Changing a nanobody against a helix-turn-helix regulator

The target is a helix-turn-helix transcriptional regulator from Rhodobacterales, possibly just one domain of it: MTYIPALQALADPTRRALLDRLRLGPASAGRLAQGFRVSRPAVSQHLRVLVCAGLLDVSACGARRIYRLRPEGLEALRGYLDALCHDARMGTPPDAPPSA

The starting nanobody, numbered sequentially along its chain, is: QVQLQESGGGTVQPGGSLKLSCSAAPEPGYSIDAAGWFRQAPGQEREFVAGINWDKGDTYYADSVKGRFTISRDNAMNAVYLQMNSVKAEDTAVYYCAAYAERRSGGGSQYELYWGQGTQVTVSS

Modelled complex:
């Protein structure tokens, strides 16, 4: 899976806040919607984007869906960022000679 | 802004117990939605330990601490606690309190995750 869906999902501040909330444990869409002053359908749409980007897992608990962070979901993005950081360090040009 | 201050860290023998406290000081217009504990051992990445929902008190634990650690909170005191029982050498780490809090403003609500400075727990004979 490429890193682009994860990067696009992270660009939205509501989706970042949902991810930050889920760092403290799994939650249902209903509980997540209570923590945000946006509509239930809007939260559900954000959660769908996060699941499709591979950042969340969802499971059924009776009639409710429980969302949790998916540990593997950011691996491609982390790899891309690590490669950029490595290349930036190795590509730093040498200092100019001491005299012009 | 929500200021978080951990306390209760120290040295404890294997099999012993220790209770960590986290005092939250939200500025006016902030309210806590959830809180938790993370830890970071030397040379390792920070990992989740336990979390608690502020309103109903539902709790969640990392598998490595289930049955040994208990998270609780006191809404009146804006405090969260971690009772550590049957501690092991692997529990040695800096423990960080975290709080997920809403900032209410005229432009709507925003949520942020806030972190304490950490408290050291050392499990040694």
């Amino acid at each position: 899976m490429t890193y682009i869906p994860a990067l696009q999902a992270l660009a939205d501040p509501t989706r970042r806040a949902l991810l930050d909330r889920l760092r403290l444990g799994p939650a249902s869409a209903g509980r997540l919607a209570q923590g945000f002053r946006v509509s239930r359908p809007a939260v559900s749409q954000h959660l769908r984007v996060l699941v499709c980007a591979g950042l969340l897992d969802v499971s059924a608990c009776g009639a409710r869906r429980i969302y949790r962070l998916r540990p593997e979901g950011l691996e491609a993005l982390r790899g891309y960022l690590d490669a950029l950081c490595h290349d930036a360090r190795m590509g730093t040009p040498p200092d100019a000679p001491p005299s012009a | 802004q929500v200021q978080l201050q951990e306390s209760g860290g120290g040295t404890v023998q294997p099999g012993g117990s220790l209770k960590l406290s986290c005092s939250a000081a939200p500025e006016p217009g902030y309210s806590i939605d959830a809180a938790g504990w993370f830890r970071q051992a030397p040379g390792q990445e920070r990992e989740f330990v336990a979390g608690i929902n502020w309103d109903k008190g539902d709790t969640y634990y990392a598998d490595s601490v289930k049955g040994r650690f208990t998270i609780s909170r006191d809404n009146a005191m804006n405090a969260v606690y971690l009772q550590m029982n049957s501690v092991k050498a692997e529990d040695t780490a800096v423990y960080y309190c975290a709080a997920y809090a809403e900032r209410r403003s005229g432009g709507g609500s925003q949520y942020e995750l806030y972190w304490g400075q950490g408290t050291q727990v050392t499990v040694s004979s």

All structures and binding effects here are computed rather than measured, so they may be mistaken.

The first candidate is Y60K, in the nanobody's CDR2. The starting design has no reliable placement on the target, so Tyr60 has no known partners. Y60K is predicted to weaken binding. The lysine variant is just as uncertainly placed, and the start remains the running best.

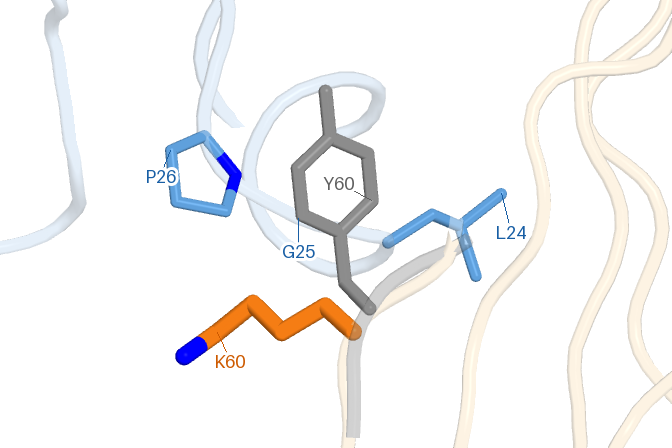
Y60K near target Leu24, Gly25 and Pro26, with the old side chain gray, the new one orange and target residues blue. In every panel, a dashed line is a polar contact in that particular model; the text counts only contacts that most of the models share.

Next is D33E/Y100D/S109A/L113K, one change in CDR1 and three in CDR3, again at positions without known partners. All told, this variant is expected to bind more weakly. It trades an aromatic ring and a leucine for charges, but with no dependable structure the loss cannot be traced to either.

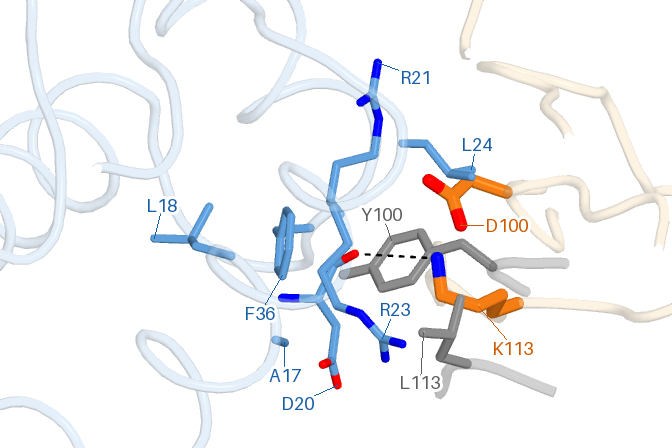
Y100D and L113K near target Ala17, Asp20, Arg21, Leu24 and Phe36.

N53Y replaces a small CDR2 amide, its contacts also unknown, with a large ring. Judged against the running best, its modelled hold is looser. No trustworthy binding mode emerges to show why.

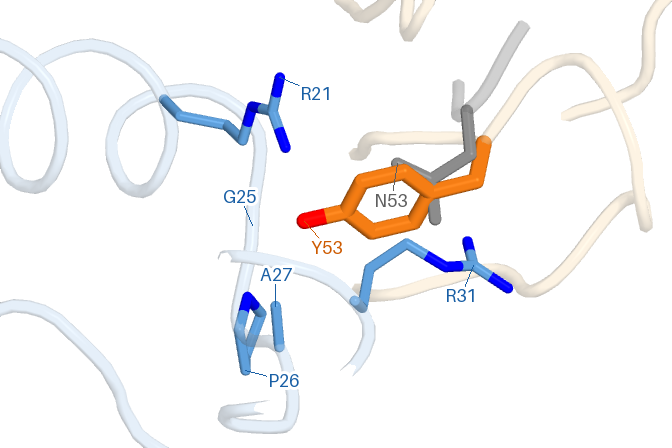
N53Y near target Arg21, Pro26 and Arg31.

G51Q/N53I/Y60K/S109R alters three CDR2 positions and one in CDR3, none with assigned contacts. The set weakens predicted binding. The placement stays unresolved, and although Y60K is unfavorable alone, the other changes may contribute.

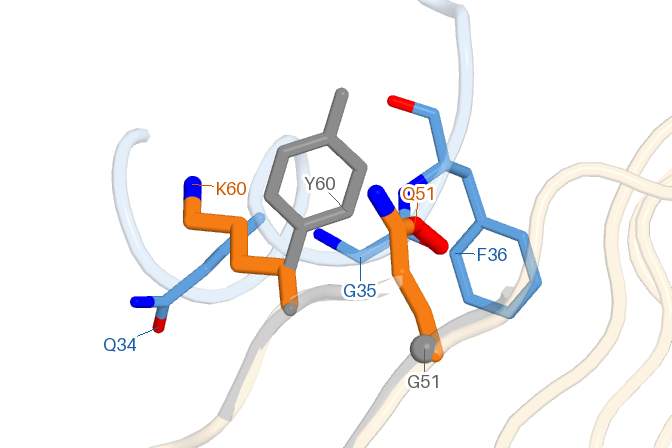
Y60K and G51Q near target Gln34, Gly35 and Phe36, with the old binder laid onto the new pose.

D33E/A34D/N53S/E102R touches all three loops, still with no old contacts to go on. Overall, the variant is computed to bind more weakly. Rearranging the charges this way does not settle the nanobody on a site.

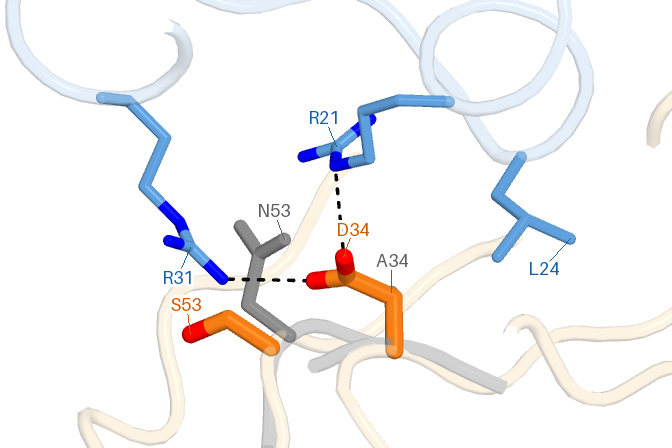
A34D and N53S near target Arg21, Leu24 and Arg31.

A35P/N53R/D58N/Y111H also spans the three loops, at positions whose partners are unknown. Its predicted hold is looser than the start's. Proline may strain the backbone at the end of CDR1, but the model is too uncertain to confirm that.

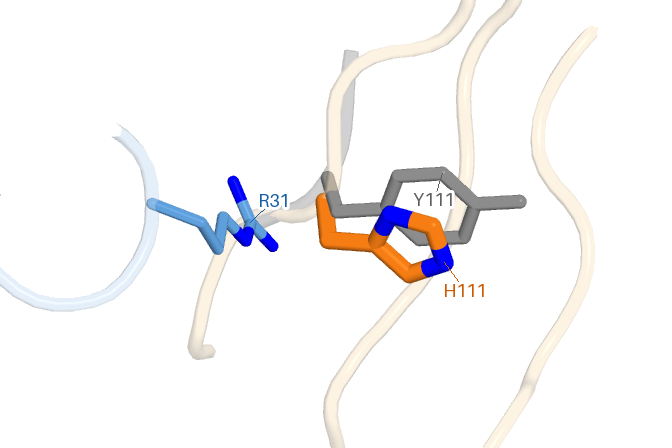
Y111H near target Arg31, with the old binder laid onto the new pose.

I52E/Y60F/Y100F/L113Y removes two tyrosine hydroxyls, adds an acid to CDR2 and puts a new ring in CDR3. None of the old residues has established contacts. The combination is predicted to weaken binding, and it too lacks a credible placement that could explain the result.

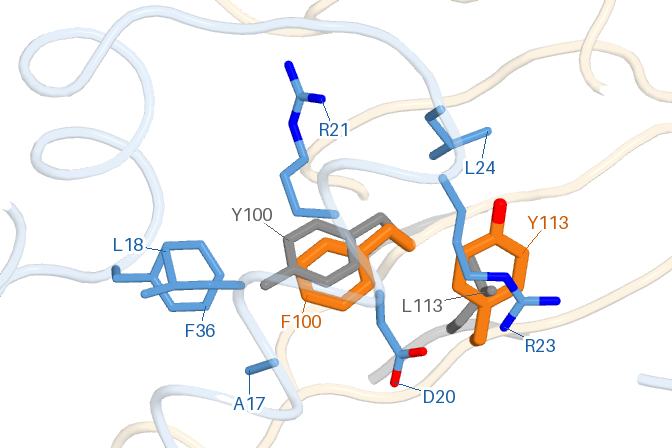
Y100F and L113Y near target Ala17, Asp20, Arg21, Leu24 and Phe36.

Y100F on its own removes just the hydroxyl from CDR3's Tyr100, which has no known partners. The variant is predicted to bind far more strongly and becomes the running best. The nanobody now has a well-defined position, with Phe100 against target Ala17, Asp20, Arg21 and Phe36. Those residues offer a methyl group, a ring and the carbon stems of charged side chains, a surface that probably suits a wholly nonpolar ring. In the previous candidate, the accompanying changes evidently mask this benefit.

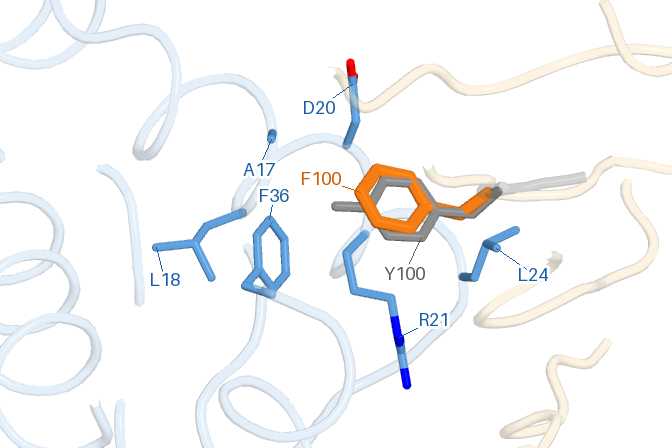
Y100F among target Ala17, Asp20, Arg21, Leu24 and Phe36.

D33E/N53S/F100L/R104P builds on that design. Besides Phe100, it replaces Asp33, which forms a salt bridge with target Arg21, Asn53, which rests against target Arg31, and Arg104, which lies beside the like-charged target Arg37. Against the running best, the modelled hold is looser. Glu33 meets target Gly35 instead of making the bridge, Ser53 only grazes Arg21, and Pro104 has no lasting contact. Leu100 keeps Arg21 and Phe36 but loses Ala17 and Asp20. The nanobody's Tyr111 shifts its hydrogen bond from the backbone of Arg37 to that of Gly35. The lost bridge and thinner packing plausibly outweigh any relief from repulsion.

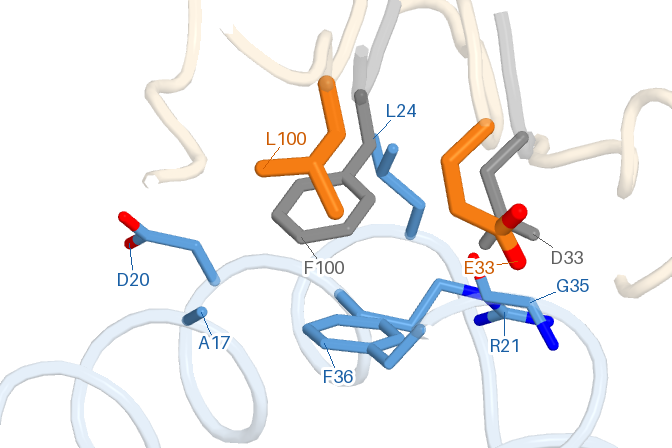
F100L and D33E near target Ala17, Arg21, Gly35 and Phe36.

F100L is then tried alone, replacing the ring that lies against target Ala17, Asp20, Arg21 and Phe36. It greatly weakens predicted binding, and the nanobody no longer has a convincing placement. Hydrophobicity alone seems insufficient, perhaps because leucine lacks the ring's broad, flat face. Why the preceding candidate keeps a pose with the same leucine is unclear.

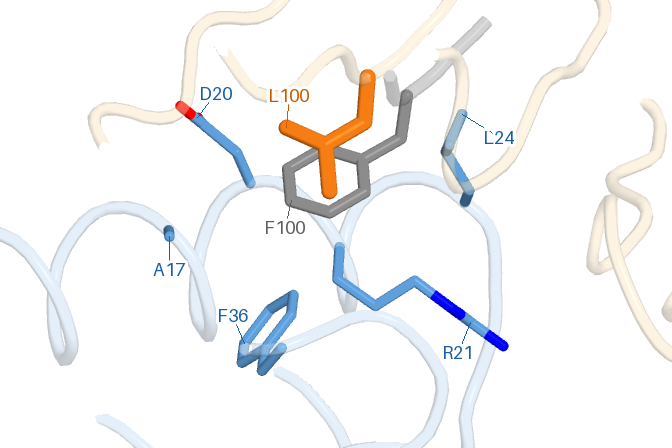
F100L near target Ala17, Asp20, Arg21, Leu24 and Phe36.

In A34I/N53L/S109D/Y111F, the outgoing Ala34 touches target Arg21, Asn53 touches Arg31, and Ser109 skims Arg37. Tyr111 lies against target Ala17 and Phe36 and hydrogen bonds to the Arg37 backbone. All told, the variant is expected to bind more weakly. Ile34 adds target Leu24, Leu53 stays on Arg31, Asp109 still only skims Arg37, and Phe111 gains Gly35 while giving up the hydrogen bond. Arg31 exchanges the nanobody's Asp58 for Asp33 and Asp55 as salt-bridge partners, and framework Glu45 pairs with target Arg78. With gains alongside losses, the contacts do not explain the decline.

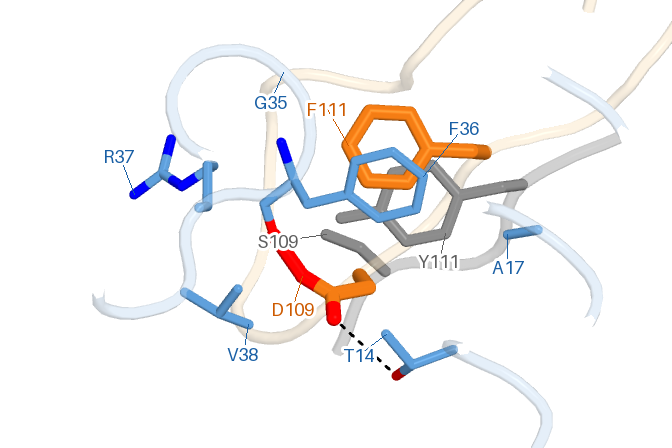
Y111F and S109D near target Ala17, Gly35, Phe36 and Arg37.

I52V/N53Q/K56R/S109D follows. Ile52 just brushes target Leu24, Asn53 and Lys56 both lean on target Arg31, and Ser109 is marginally in touch with Arg37. The predicted hold is neither firmer nor looser, so the running best stays. Val52 still brushes Leu24, and Asp109 has no persistent contact. Gln53 gains a hydrogen bond to Arg31, but Arg56 puts a positive charge close to that same arginine, and the two effects may cancel.

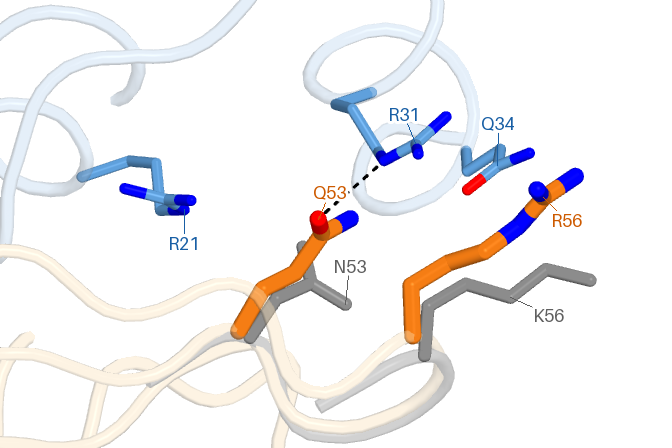
N53Q and K56R near target Arg21, Arg31 and Gln34.

N53D/K56G/Y60H/Y111F again replaces the two residues leaning on target Arg31. It also changes Tyr60, which touches target Pro26 and hydrogen bonds to its backbone, and Tyr111, with its contacts to Ala17, Phe36 and the Arg37 backbone. The set improves predicted binding and is carried forward as the running best. Asp53 forms salt bridges with both Arg21 and Arg31, while Gly56 leaves the interface. His60 keeps the Pro26 interactions and adds target Gly25, and Phe111 keeps the packing without the hydrogen bond. The nanobody's Asp58 loses its bridge to Arg31. Adding an acid and removing a lysine beside the arginines is a likely reason for the gain, though this candidate cannot separate the changes.

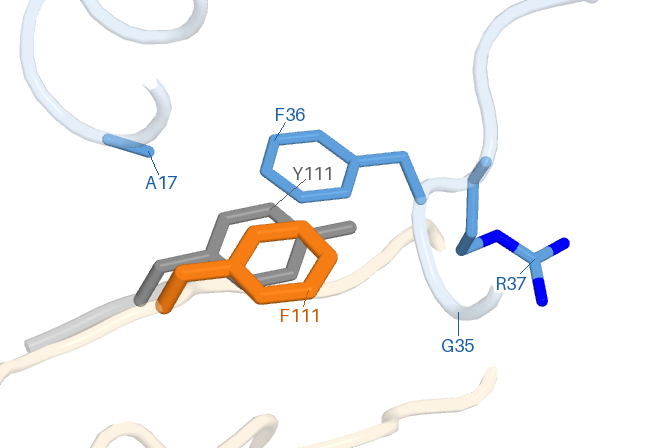
Y111F near target Ala17, Gly35, Phe36 and Arg37.

F100I/E102L/R104W/S109R is confined to CDR3. Phe100 holds its usual patch, Glu102 grazes target Arg37, Arg104 sits near that same positive charge, and Ser109 has no regular partner. Overall, the variant is computed to bind more weakly. Ile100 touches target Asp20, Arg21 and Leu24 but misses Ala17 and Phe36. Leu102 reaches Gly35, and neither Trp104 nor Arg109 engages the target. Elsewhere, among other shifts, the nanobody loses His60's hydrogen bond and Leu113's contact with Leu24. Losing the ring at 100 is a reasonable suspect, given the leucine result.

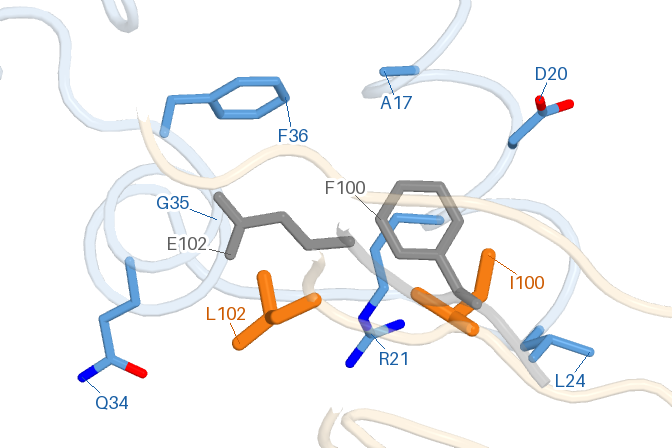
F100I and E102L near target Asp20, Arg21, Leu24, Gly35 and Phe36.

I52L/A99S/G107S/E112Y changes one CDR2 and three CDR3 residues, none in consistent contact with the target. Judged against the running best, its modelled hold is firmer, and it takes over. Leu52 and Ser99 only brush target Leu24, Ser107 and Tyr112 make no sustained contact, and the nanobody's Ala34 now also rests on Leu24. These small differences hardly explain the gain, which may come indirectly from the way the loops sit.

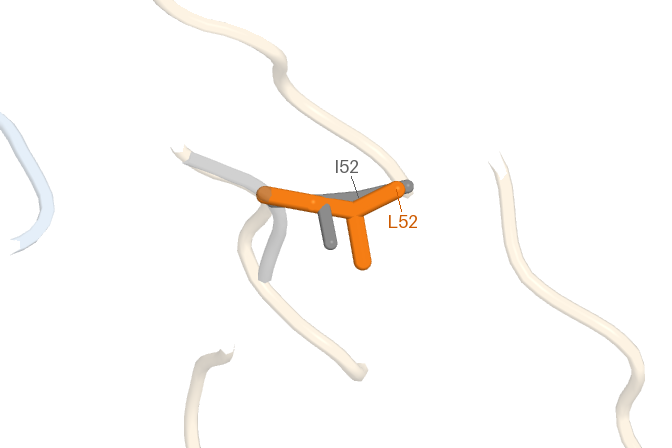
I52L, with no target residue close enough to be drawn.

F100Y restores the original hydroxyl to the ring lying against target Ala17, Asp20, Arg21 and Phe36. It is predicted to weaken binding severely. Tyr100 keeps Ala17, Asp20 and Arg21 and even hydrogen bonds to the Ala17 backbone, but it loses Phe36. Accommodating the hydroxyl probably costs more in packing and lost hydration than the new bond repays.

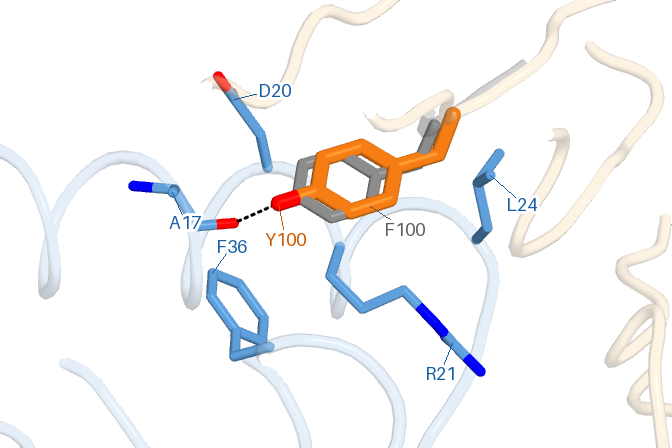
F100Y near target Ala17, Asp20, Arg21, Leu24 and Phe36.

D53T replaces the CDR2 acid that bridges target Arg21 and Arg31. This variant is expected to bind more weakly. Thr53 manages only a hydrogen bond to Arg21. The nanobody's Asp58 picks up a bridge to Arg31, while its Leu113 loses target Asp20. As a lone change, this is good evidence that the negative charge at 53 matters and that a neighboring acid cannot fully substitute.

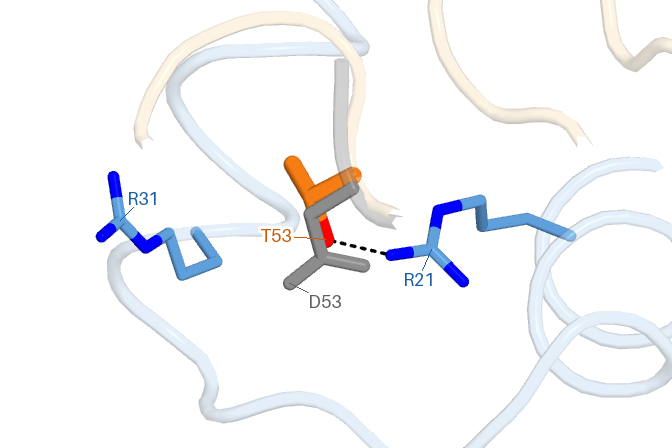
D53T beside target Arg21 and Arg31.

D33I/H60Y/F100L/F111Y removes Asp33's bridge to target Arg21 and replaces the Phe100 ring. It also reverts His60, which sits at target Gly25 and Pro26, and Phe111, now against Gly35 and Phe36. The predicted hold is far looser than the running best's. Ile33 touches Phe36, and Leu100 loses Ala17. Tyr60 trades the Pro26 hydrogen bond for one to Arg21, and Tyr111 touches Ala17 and Phe36, hydrogen bonding to the latter's backbone. The nanobody's Ala34 and Leu113 both come off target Leu24. The missing ring, bridge and nonpolar contacts probably share responsibility.

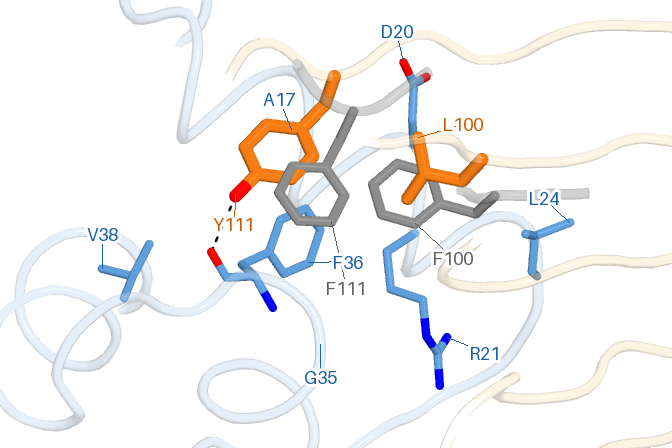
F100L and F111Y near target Ala17, Asp20, Arg21, Gly35 and Phe36.

In D33V/W54M/R104Y/F111H, the outgoing Asp33 bridges target Arg21, Trp54 grazes Arg31, Arg104 is close to Arg37, and Phe111 covers Gly35 and Phe36. The set weakens predicted binding. Val33 touches Gly35, Met54 loses touch with the target, and Tyr104 rests against Arg37 without the repulsion. His111 meets Ala17 and Phe36 and hydrogen bonds to the Gly35 backbone, while the nanobody's Asp58 bridges to Arg31. Losing the Asp33 bridge may outweigh these gains, although that change is never tested alone.

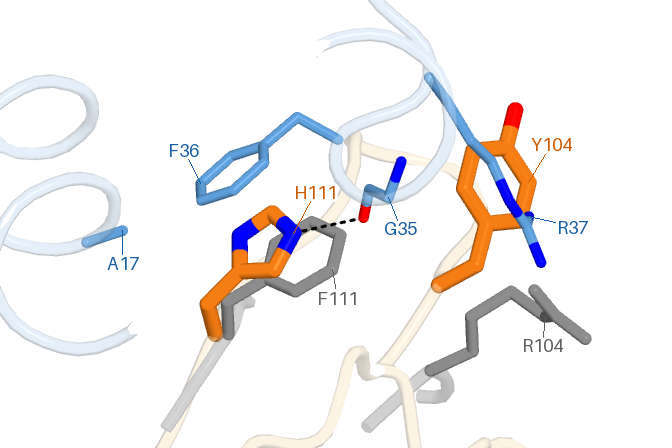
F111H and R104Y near target Ala17, Gly35, Phe36 and Arg37.

The overall best carries I52L/N53D/K56G/Y60H/A99S/Y100F/G107S/F111's parent change Y111F/E112Y, has a confidently modelled interface, and is predicted to bind far better than the start: QVQLQESGGGTVQPGGSLKLSCSAAPEPGYSIDAAGWFRQAPGQEREFVAGLDWDGGDTHYADSVKGRFTISRDNAMNAVYLQMNSVKAEDTAVYYCASFAERRSGSGSQFYLYWGQGTQVTVSS

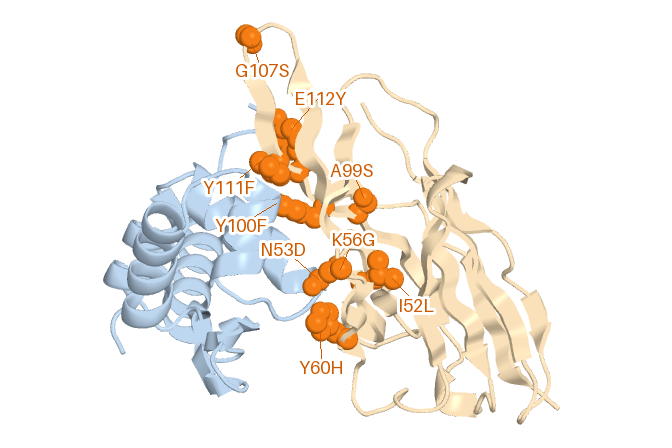
The whole final complex, with the target pale blue, the nanobody pale orange and side chains that differ from the start as orange spheres.

For this target, the predictions most clearly favor phenylalanine at nanobody position 100, against target Ala17, Asp20, Arg21 and Phe36. Tyrosine and leucine each do far worse as single changes. They also favor acids facing the target's arginines. Asp53, between Arg21 and Arg31, has direct support from a single change. Asp33 pairs with Arg21, and every candidate replacing it fares worse, though always alongside other changes. Glu102 pairs with Arg37 in the final model, and the backbone of Asp55 hydrogen bonds to Arg31.

Around these, the model places nonpolar side chains. The nanobody's Ala34, Leu113 and framework Phe38 and Phe48 gather around target Leu24, and Phe111 covers Gly35 and Phe36. His60 supplies packing and a backbone hydrogen bond at the target's Gly25 and Pro26 loop. The individual value of these residues is less certain.

The predictions argue against a hydroxyl or an aliphatic side chain at 100, against neutralizing 53, and against trading packing or salt bridges for an extra hydrogen bond. Positive charge near the target's arginines also looks unhelpful, but more tentatively: the nanobody's Arg46 and Arg104 remain close to target Arg23 and Arg37, and no candidate shows that removing either improves predicted binding.